# Mutating a nanobody against a DUF7683 domain-containing protein

The target, a DUF7683 domain-containing protein from Gammaproteobacteria: MSNAIDGIKRAVAGYSKFANESGTHNIEVDYELKPIKLSLLQEWFDVDPEDEDVAARYLINSIEINEEQAKALQPYVIDGVIDLDKYDFRLECYTDE

The starting nanobody: QVQLVESGGGLVQAGGSLTLSCVASGRRYGYKIMGWFRQAPGKEREFVAAILWIINRTNYADSVKGRFTISRDDAKNTVYLQMNSLKPEETAVYYCAAGRDFPKNLDDIQFHYWGQGTQVTVSS

In silico complex, binder last:
């Protein structure tokens, strides 16, 4: 059963592997994703589709991407290559309307 | 890094209206919540209102329910606080705040970024 939150869009962000002077990691690349079925994201990130935690169920918060997840996500990247040797990638969620 | 810039503060007569604005900079996914706090002289900073970015849910302090409305404009990365029927005791510095993470418990919202504040003065 589909139960989408309206207006969710997704990106993968590549963070520098090295902290800046303030102790945070700069975002070096930002790749927009084509639409992905929620059920596929839940499968790839091992998310319980009935989790009471809305943030977990819909993958709302920033989530680290491993090698297998990068391979699964790559076909959905509009323009860019998820290169885990170069950056630490995270799945991001936003709205733009 | 999310930076917040408030505007719209000023002097208003009791019973009047005022709209505050807060523009967020940085990546759209850098925050999931925006809200407003206020601090009157000699008092602790208190929660006023919050809006969850993804699910468009609003929370209000009991003292402002029905008079204040929080809203957002995603295209402008802006949150608004419409304040109606203002009372003199609502004179305070109003602070915009943003939370990095969507909360697990919707009654327990955490804020990580703060604006400089904008003064609201409600005259008798």
């Amino acid at each position: 059963m589909s139960n989408a939150i309206d207006g969710i869009k997704r990106a993968v962000a590549g963070y520098s592997k090295f902290a800046n002077e303030s102790g945070t990691h700069n975002i070096e690349v930002d790749y927009e994703l084509k639409p992905i079925k929620l059920s596929l994201l839940q499968e790839w990130f091992d998310v319980d589709p009935e989790d009471e935690d809305v943030a977990a169920r819909y993958l709302i918060n920033s989530i680290e991407i491993n090698e297998e997840q990068a391979k699964a996500l790559q076909p959905y990247v509009i323009d860019g290559v998820i290169d885990l040797d170069k950056y630490d990638f995270r799945l991001e969620c936003y709205t733009d309307e | 890094q999310v930076q917040l810039v408030e505007s719209g503060g000023g002097l208003v007569q009791a019973g009047g209206s005022l709209t505050l604005s807060c523009v967020a900079s940085g990546r759209r996914y850098g925050y999931k919540i925006m809200g407003w706090f206020r601090q009157a002289p000699g008092k602790e900073r208190e929660f006023v209102a919050a809006i969850l970015w993804i699910i468009n849910r609003t929370n209000y302090a009991d003292s402002v329910k029905g008079r204040f409305t929080i809203s957002r404009d995603d295209a402008k990365n802006t949150v608004y606080l419409q304040m109606n029927s203002l009372k003199p005791e609502e004179t305070a510095v109003y602070y915009c705040a943003a939370g990095r993470d969507f909360p697990k418990n919707l009654d327990d919202i955490q804020f990580h970024y703060w604006g400089q504040g904008t003064q609201v003065t409600v005259s008798s």

The site combined target strand residues, including D30 and E92 through T95, with neighboring loops and the helical V54 and A55. The binder's CDR1 lay across the strands, CDR2 reached target I8 and I60, and CDR3 met the helix and target N61.

Numbering is sequential along each chain rather than by an antibody scheme, and residues belong to the binder unless marked as the target's. All structures and binding outcomes were computed, not measured.

1. The first variant combined W53->F and I55->P in CDR2, where W53 grazed target T95 and I55 had no lasting contact. Once both mutations were made, the predicted interaction was severely undermined. No reliable binding pose emerged, perhaps because proline or the smaller ring reshaped the loop.

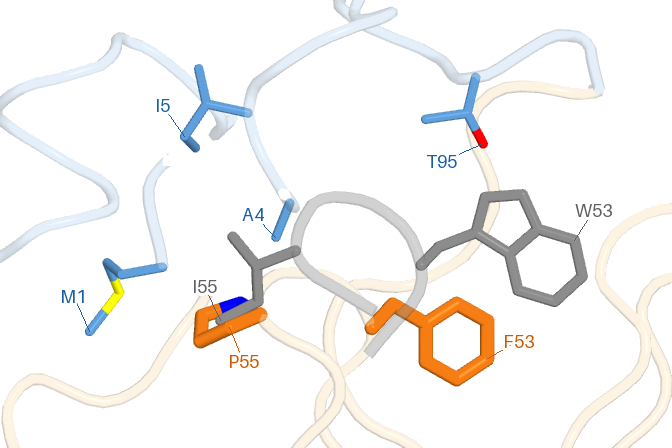
W53->F and I55->P near target I5 and T95, with old side chains gray, new ones orange and target residues blue. These views use one predicted model apiece and draw its polar contacts as dashes; the text counts only contacts that most of the models share.

2. R27->M and K32->S altered CDR1. R27 touched target I27 and formed a salt bridge with target D30, while K32 met target I60 and hydrogen-bonded to the target's C93 backbone. Predicted affinity was greatly reduced. The complex could not be modelled with confidence, plausibly because two positive charges had gone from beside an acidic target.

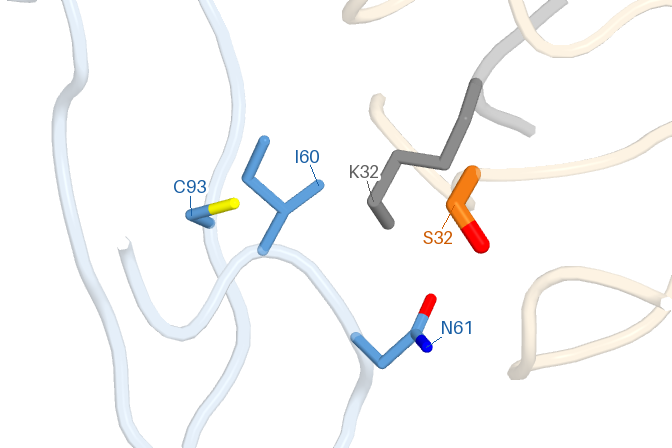
K32->S beside target I60, N61 and C93.

3. K32->T came with the CDR3 mutations F102->Y and K104->R. K32 and F102 shared target I60; F102 also covered target V54 and A55, and K104 touched target D53. For this variant, binding was predicted to deteriorate sharply. Its placement was uncertain, though shortening K32 was the least conservative change.

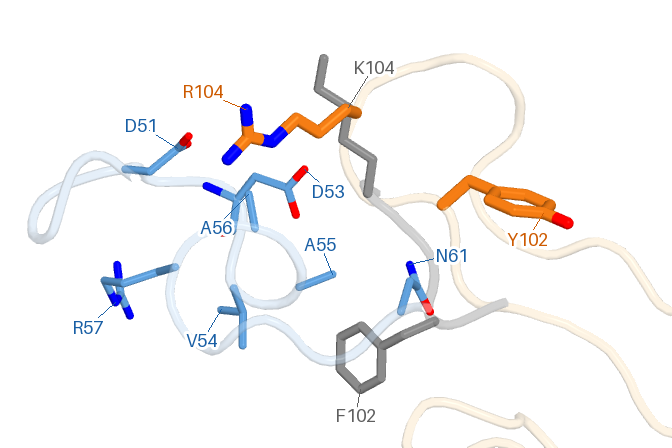
F102->Y and K104->R, overlaid on the earlier pose, near target D53, V54 and A55.

4. R27->Q and Y29->F changed two partners of target D30. Y29 hydrogen-bonded to it while resting against target A13, I27, E92 and Y94. All told, the variant was predicted to bind more weakly. F29 kept the packing, but both bonds were lost, as was the K32 hydrogen bond. A new salt bridge from R28 to target D30 apparently could not compensate.

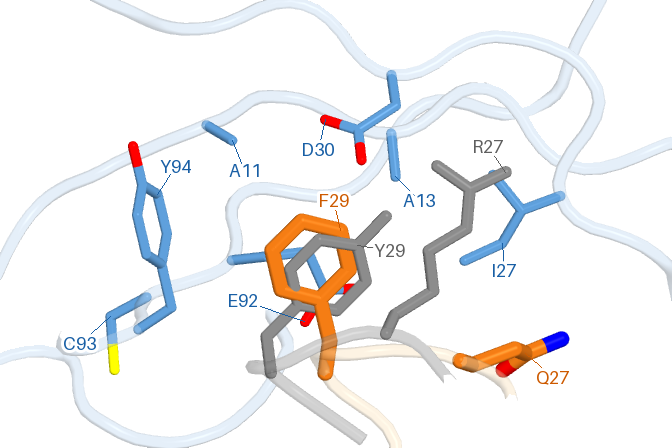
Y29->F and R27->Q among target I27, D30, E92 and Y94.

5. R27->L, D101->S and K104->E replaced residues that respectively paired with target D30, brushed target N61 and touched target D53. Carrying these, the modelled complex appeared far less stable than the running best. No dependable pose remained. Leucine cannot form a salt bridge, and glutamate may have repelled target D53.

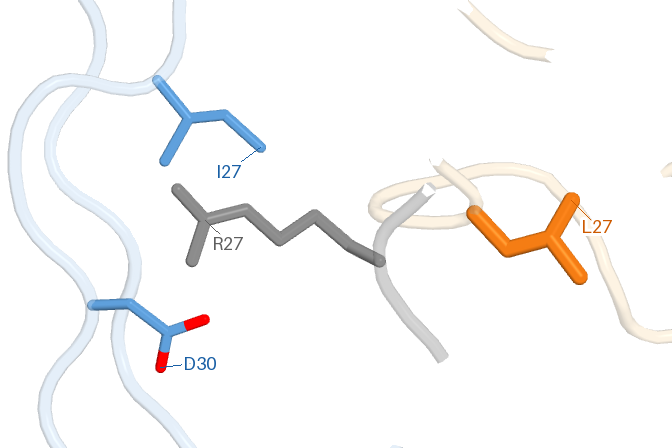
R27->L, overlaid on the earlier pose, beside target I27 and D30.

6. R57->S and R100->E changed arginines without persistent contacts, while F102->Y changed the ring over target V54, A55 and I60. With these mutations made, the predicted interaction was undermined. Y102 left target V54, and the R27 salt bridge and K32 hydrogen bond disappeared, although R28 paired with target D30. S57 and E100 made no lasting contact, so the reduced positive charge may have acted at a distance.

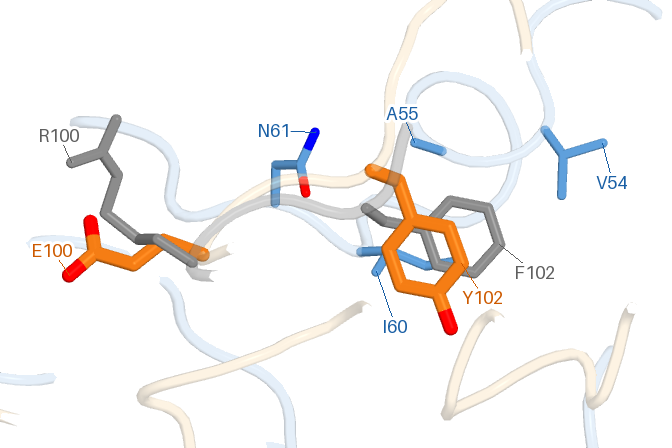
F102->Y and R100->E with target V54, A55, I60 and N61.

7. Y29->R replaced the ring between target D30 and Y94, and I54->L altered a contact with target I8, I60 and Y94. Computed affinity fell steeply. The binder found no convincing position, possibly because flexible arginine could not reproduce the ring's broad packing.

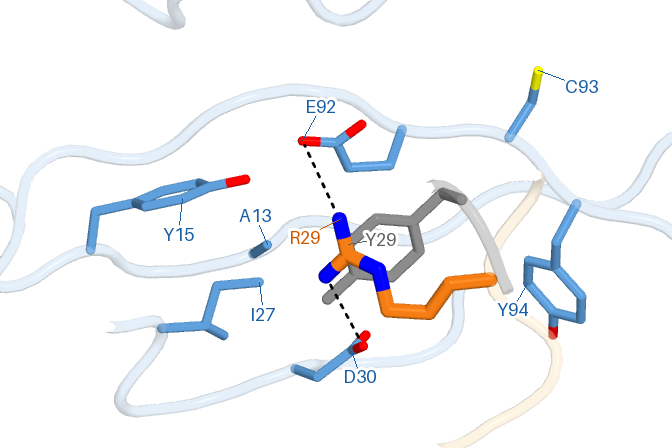
Y29->R among target A13, D30, E92 and Y94.

8. R27->K changed the salt-bridge partner of target D30, and D101->E lengthened a side chain skimming target N61. For this variant, binding was predicted to persist essentially unchanged, and the starting design was retained. K27 kept the bridge and E101 the glancing contact, suggesting that charge mattered more than exact shape at position 27.

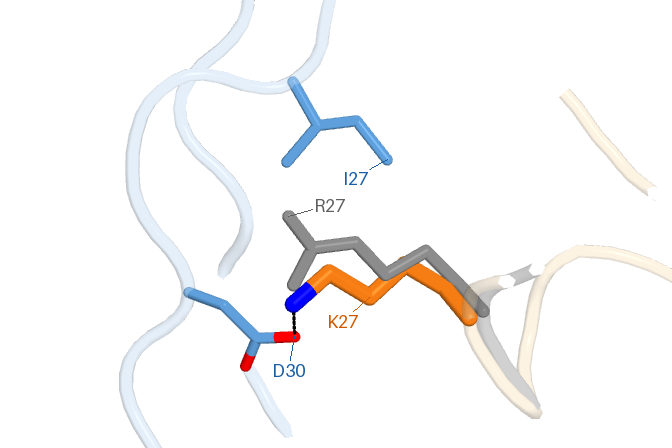
R27->K beside target I27 and D30.

9. Y29->K and F102->S replaced the rings on the target's strands and helix, respectively. Overall, the variant was expected to bind far more weakly. No trustworthy pose was found, probably because neither polar replacement supplied a comparable nonpolar face.

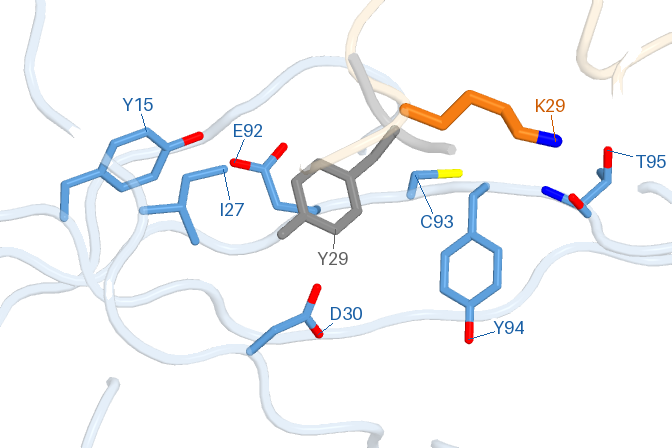
Y29->K, overlaid on the earlier pose, near target D30, E92 and Y94.

10. K32->Y changed the lysine beside target I60 and C93, and I55->R changed a residue without a regular partner. The modelled complex appeared much less stable than the running best. Its geometry was unresolved, but either bulkier side chain could have crowded the interface.

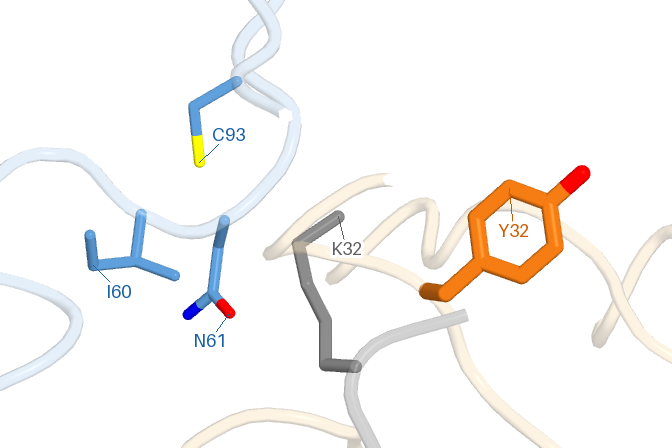
K32->Y beside target I60, N61 and C93.

11. G30->L in CDR1 and L52->F in CDR2 enlarged two residues that had no sustained target contact. Once they were made, the predicted interaction was strengthened, and this variant became the running best. L30 reached target I27 and I54 gained target I5 and T95, while D74 released target T95 and D96. Added nonpolar packing may explain the gain, although F52, still without a partner, could have helped indirectly.

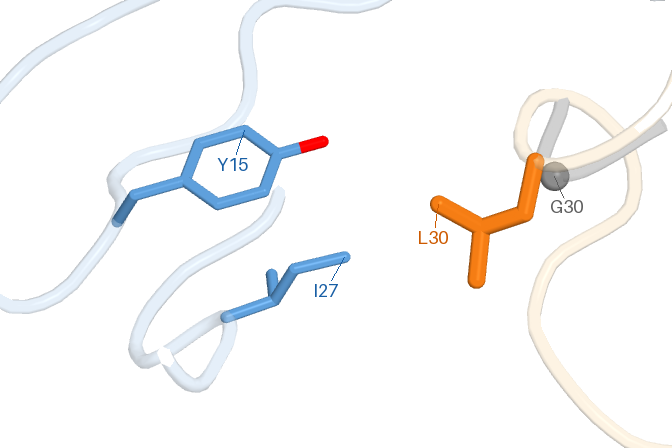
G30->L near target Y15 and I27.

12. I54->G removed a side chain touching target I5, I8, I60 and T95, and F102->Q replaced the ring on the target's helix. Predicted affinity after these mutations was drastically reduced. No settled pose emerged, consistent with losing hydrophobic cover around target I60.

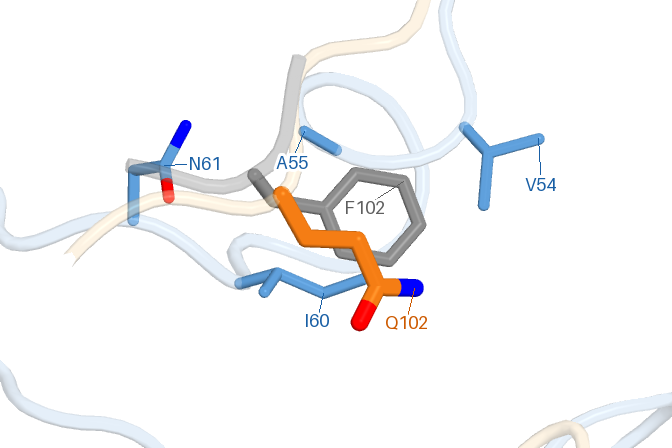
F102->Q, overlaid on the earlier pose, near target V54, A55 and I60.

13. F102->Y and K104->P changed the residues facing target D53, V54 and A55. For this variant, binding was expected to stay about the same, and neither mutation was kept. Contacts with target D53 and V54 and the K32 hydrogen bond were lost, while R28 bonded to the target's T95 backbone and R100 to target Y15. These changes may have balanced out.

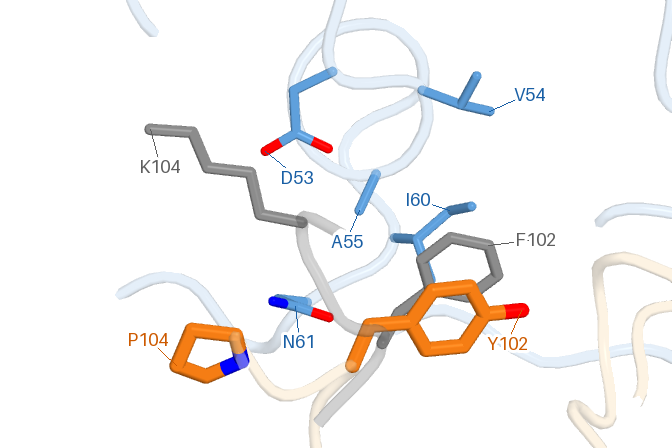
F102->Y and K104->P near target D53, V54, A55 and I60.

14. Y29->S shortened the residue spanning the target's strands, alongside R100->S, which grazed target N61, and K104->R, beside target D53. On balance, the variant was predicted to bind far more weakly. S29 retained only target E92. R104 formed salt bridges with target D51 and D53, which apparently could not make up for the missing ring.

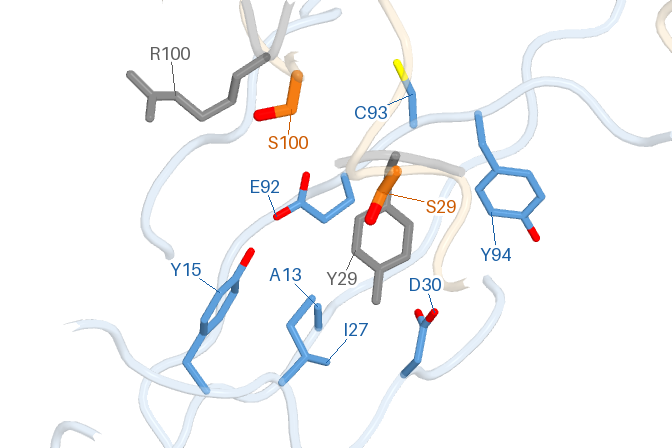
Y29->S and R100->S with target Y15, D30, E92 and Y94.

15. R27->G removed the side chain meeting target I27 and D30, and F102->Y again altered the helix contact. Carrying both, the computed complex appeared far less stable than the running best. G27 lost both partners, whereas Y102 still met target A55 and I60. Since variant 13 had tolerated tyrosine, glycine was the likelier cause.

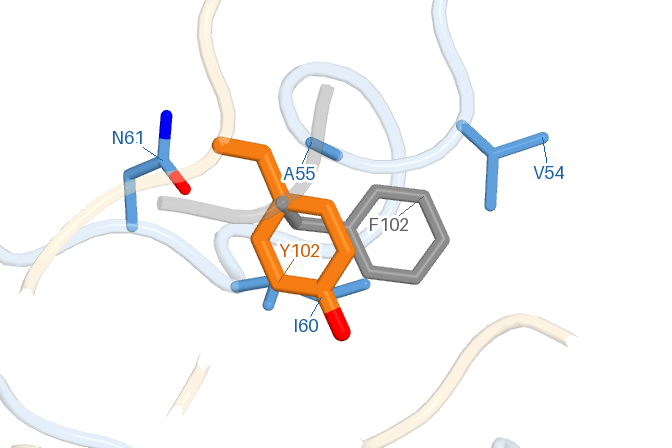
F102->Y beside target V54, A55, I60 and N61.

16. Y29->E, D101->N and F102->L changed neighbors of target D30, N61 and A55, respectively. With all three made, the predicted interaction was badly undermined. The binder could not be placed reliably; a glutamate facing target D30 and E92 would probably have been repelled.

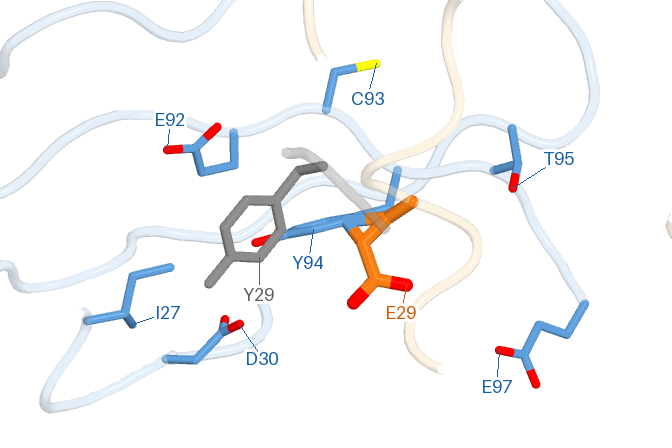
Y29->E among target I27, D30, E92 and Y94.

17. R57->T and H112->A changed CDR2 and CDR3 residues lacking stable contacts, and accompanied F102->Y over the target's helix. Predicted affinity improved, making this the running best. Y102 kept target A55 and I60 and its backbone hydrogen bond to target N61. Framework Q1 bonded to the target's I27 backbone, and I54 regained target Y94. T57 and A112 had no steady partners, so any benefit from them was presumably indirect, and no single mutation could be credited.

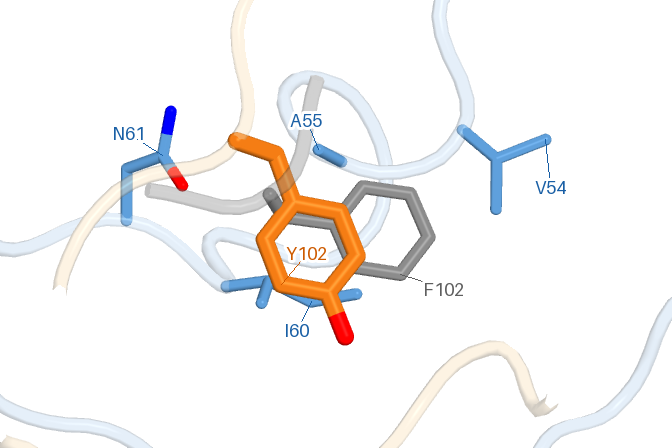
F102->Y with target V54, A55, I60 and N61.

18. R28->Y and Y29->F changed two residues resting on target Y94, the second also bonded to target D30. All told, the variant was predicted to bind much more weakly. Y28 only brushed target T95, and F29 lost the hydrogen bond along with target A13 and I27. As in variant 4, the missing hydroxyl may have contributed, though neither variant isolated it.

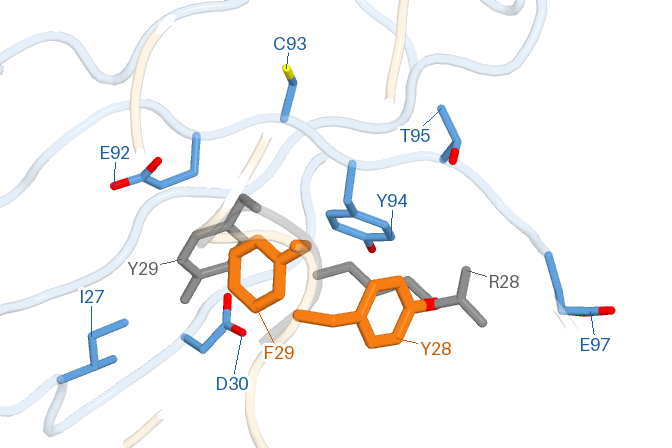
Y29->F and R28->Y near target D30, E92, Y94 and T95.

19. Y102->E replaced the ring against target A55 and I60, while K104->S changed a residue that no longer had a consistent contact. For this variant, binding was predicted to deteriorate greatly. E102 kept its backbone bond to target N61 but lost its packing, a loss that probably outweighed the new hydrogen bond from S104 to target D53.

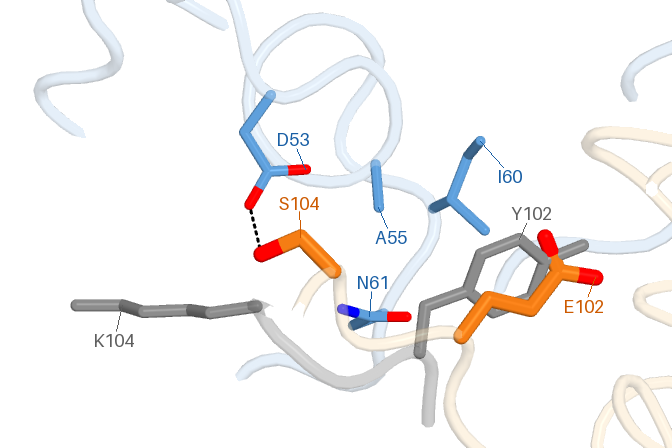
Y102->E and K104->S near target D53, A55, I60 and N61.

The best design overall was variant 17, carrying G30->L, L52->F, R57->T, F102->Y and H112->A, and it was predicted to bind far better than the start.

Its sequence: QVQLVESGGGLVQAGGSLTLSCVASGRRYLYKIMGWFRQAPGKEREFVAAIFWIINTTNYADSVKGRFTISRDDAKNTVYLQMNSLKPEETAVYYCAAGRDYPKNLDDIQFAYWGQGTQVTVSS

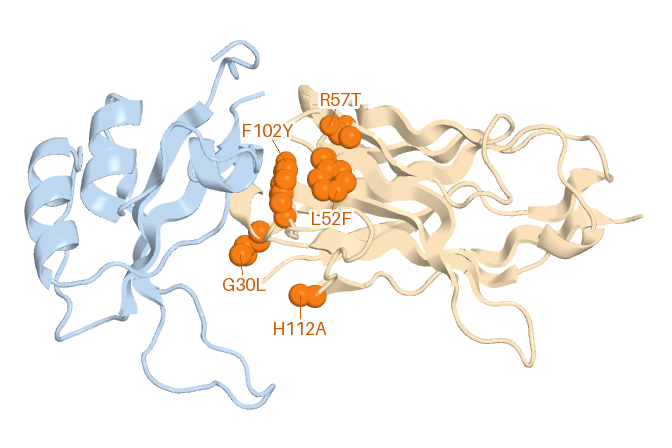
The final complex, with the target pale blue, the binder pale orange and the mutated side chains as orange spheres.

Against this target, the predictions favored a CDR1 built around target D30: arginine or lysine at position 27 for the salt bridge, and tyrosine at 29 for both packing and a hydrogen bond. The best design also placed R28 on target Y94, L30 on target I27 and K32 on target I60. Around target I60 and the helix, the predictions favored hydrophobic cover from I54 and an aromatic ring, phenylalanine or tyrosine, at 102. Contact from position 104 appeared dispensable.

They disfavored variants that neutralized position 27, replaced Y29, K32 or I54, or removed the ring at 102, and new polar contacts at the rim did not rescue lost aromatic packing. Because every variant combined mutations, these preferences remain inferences about individual positions.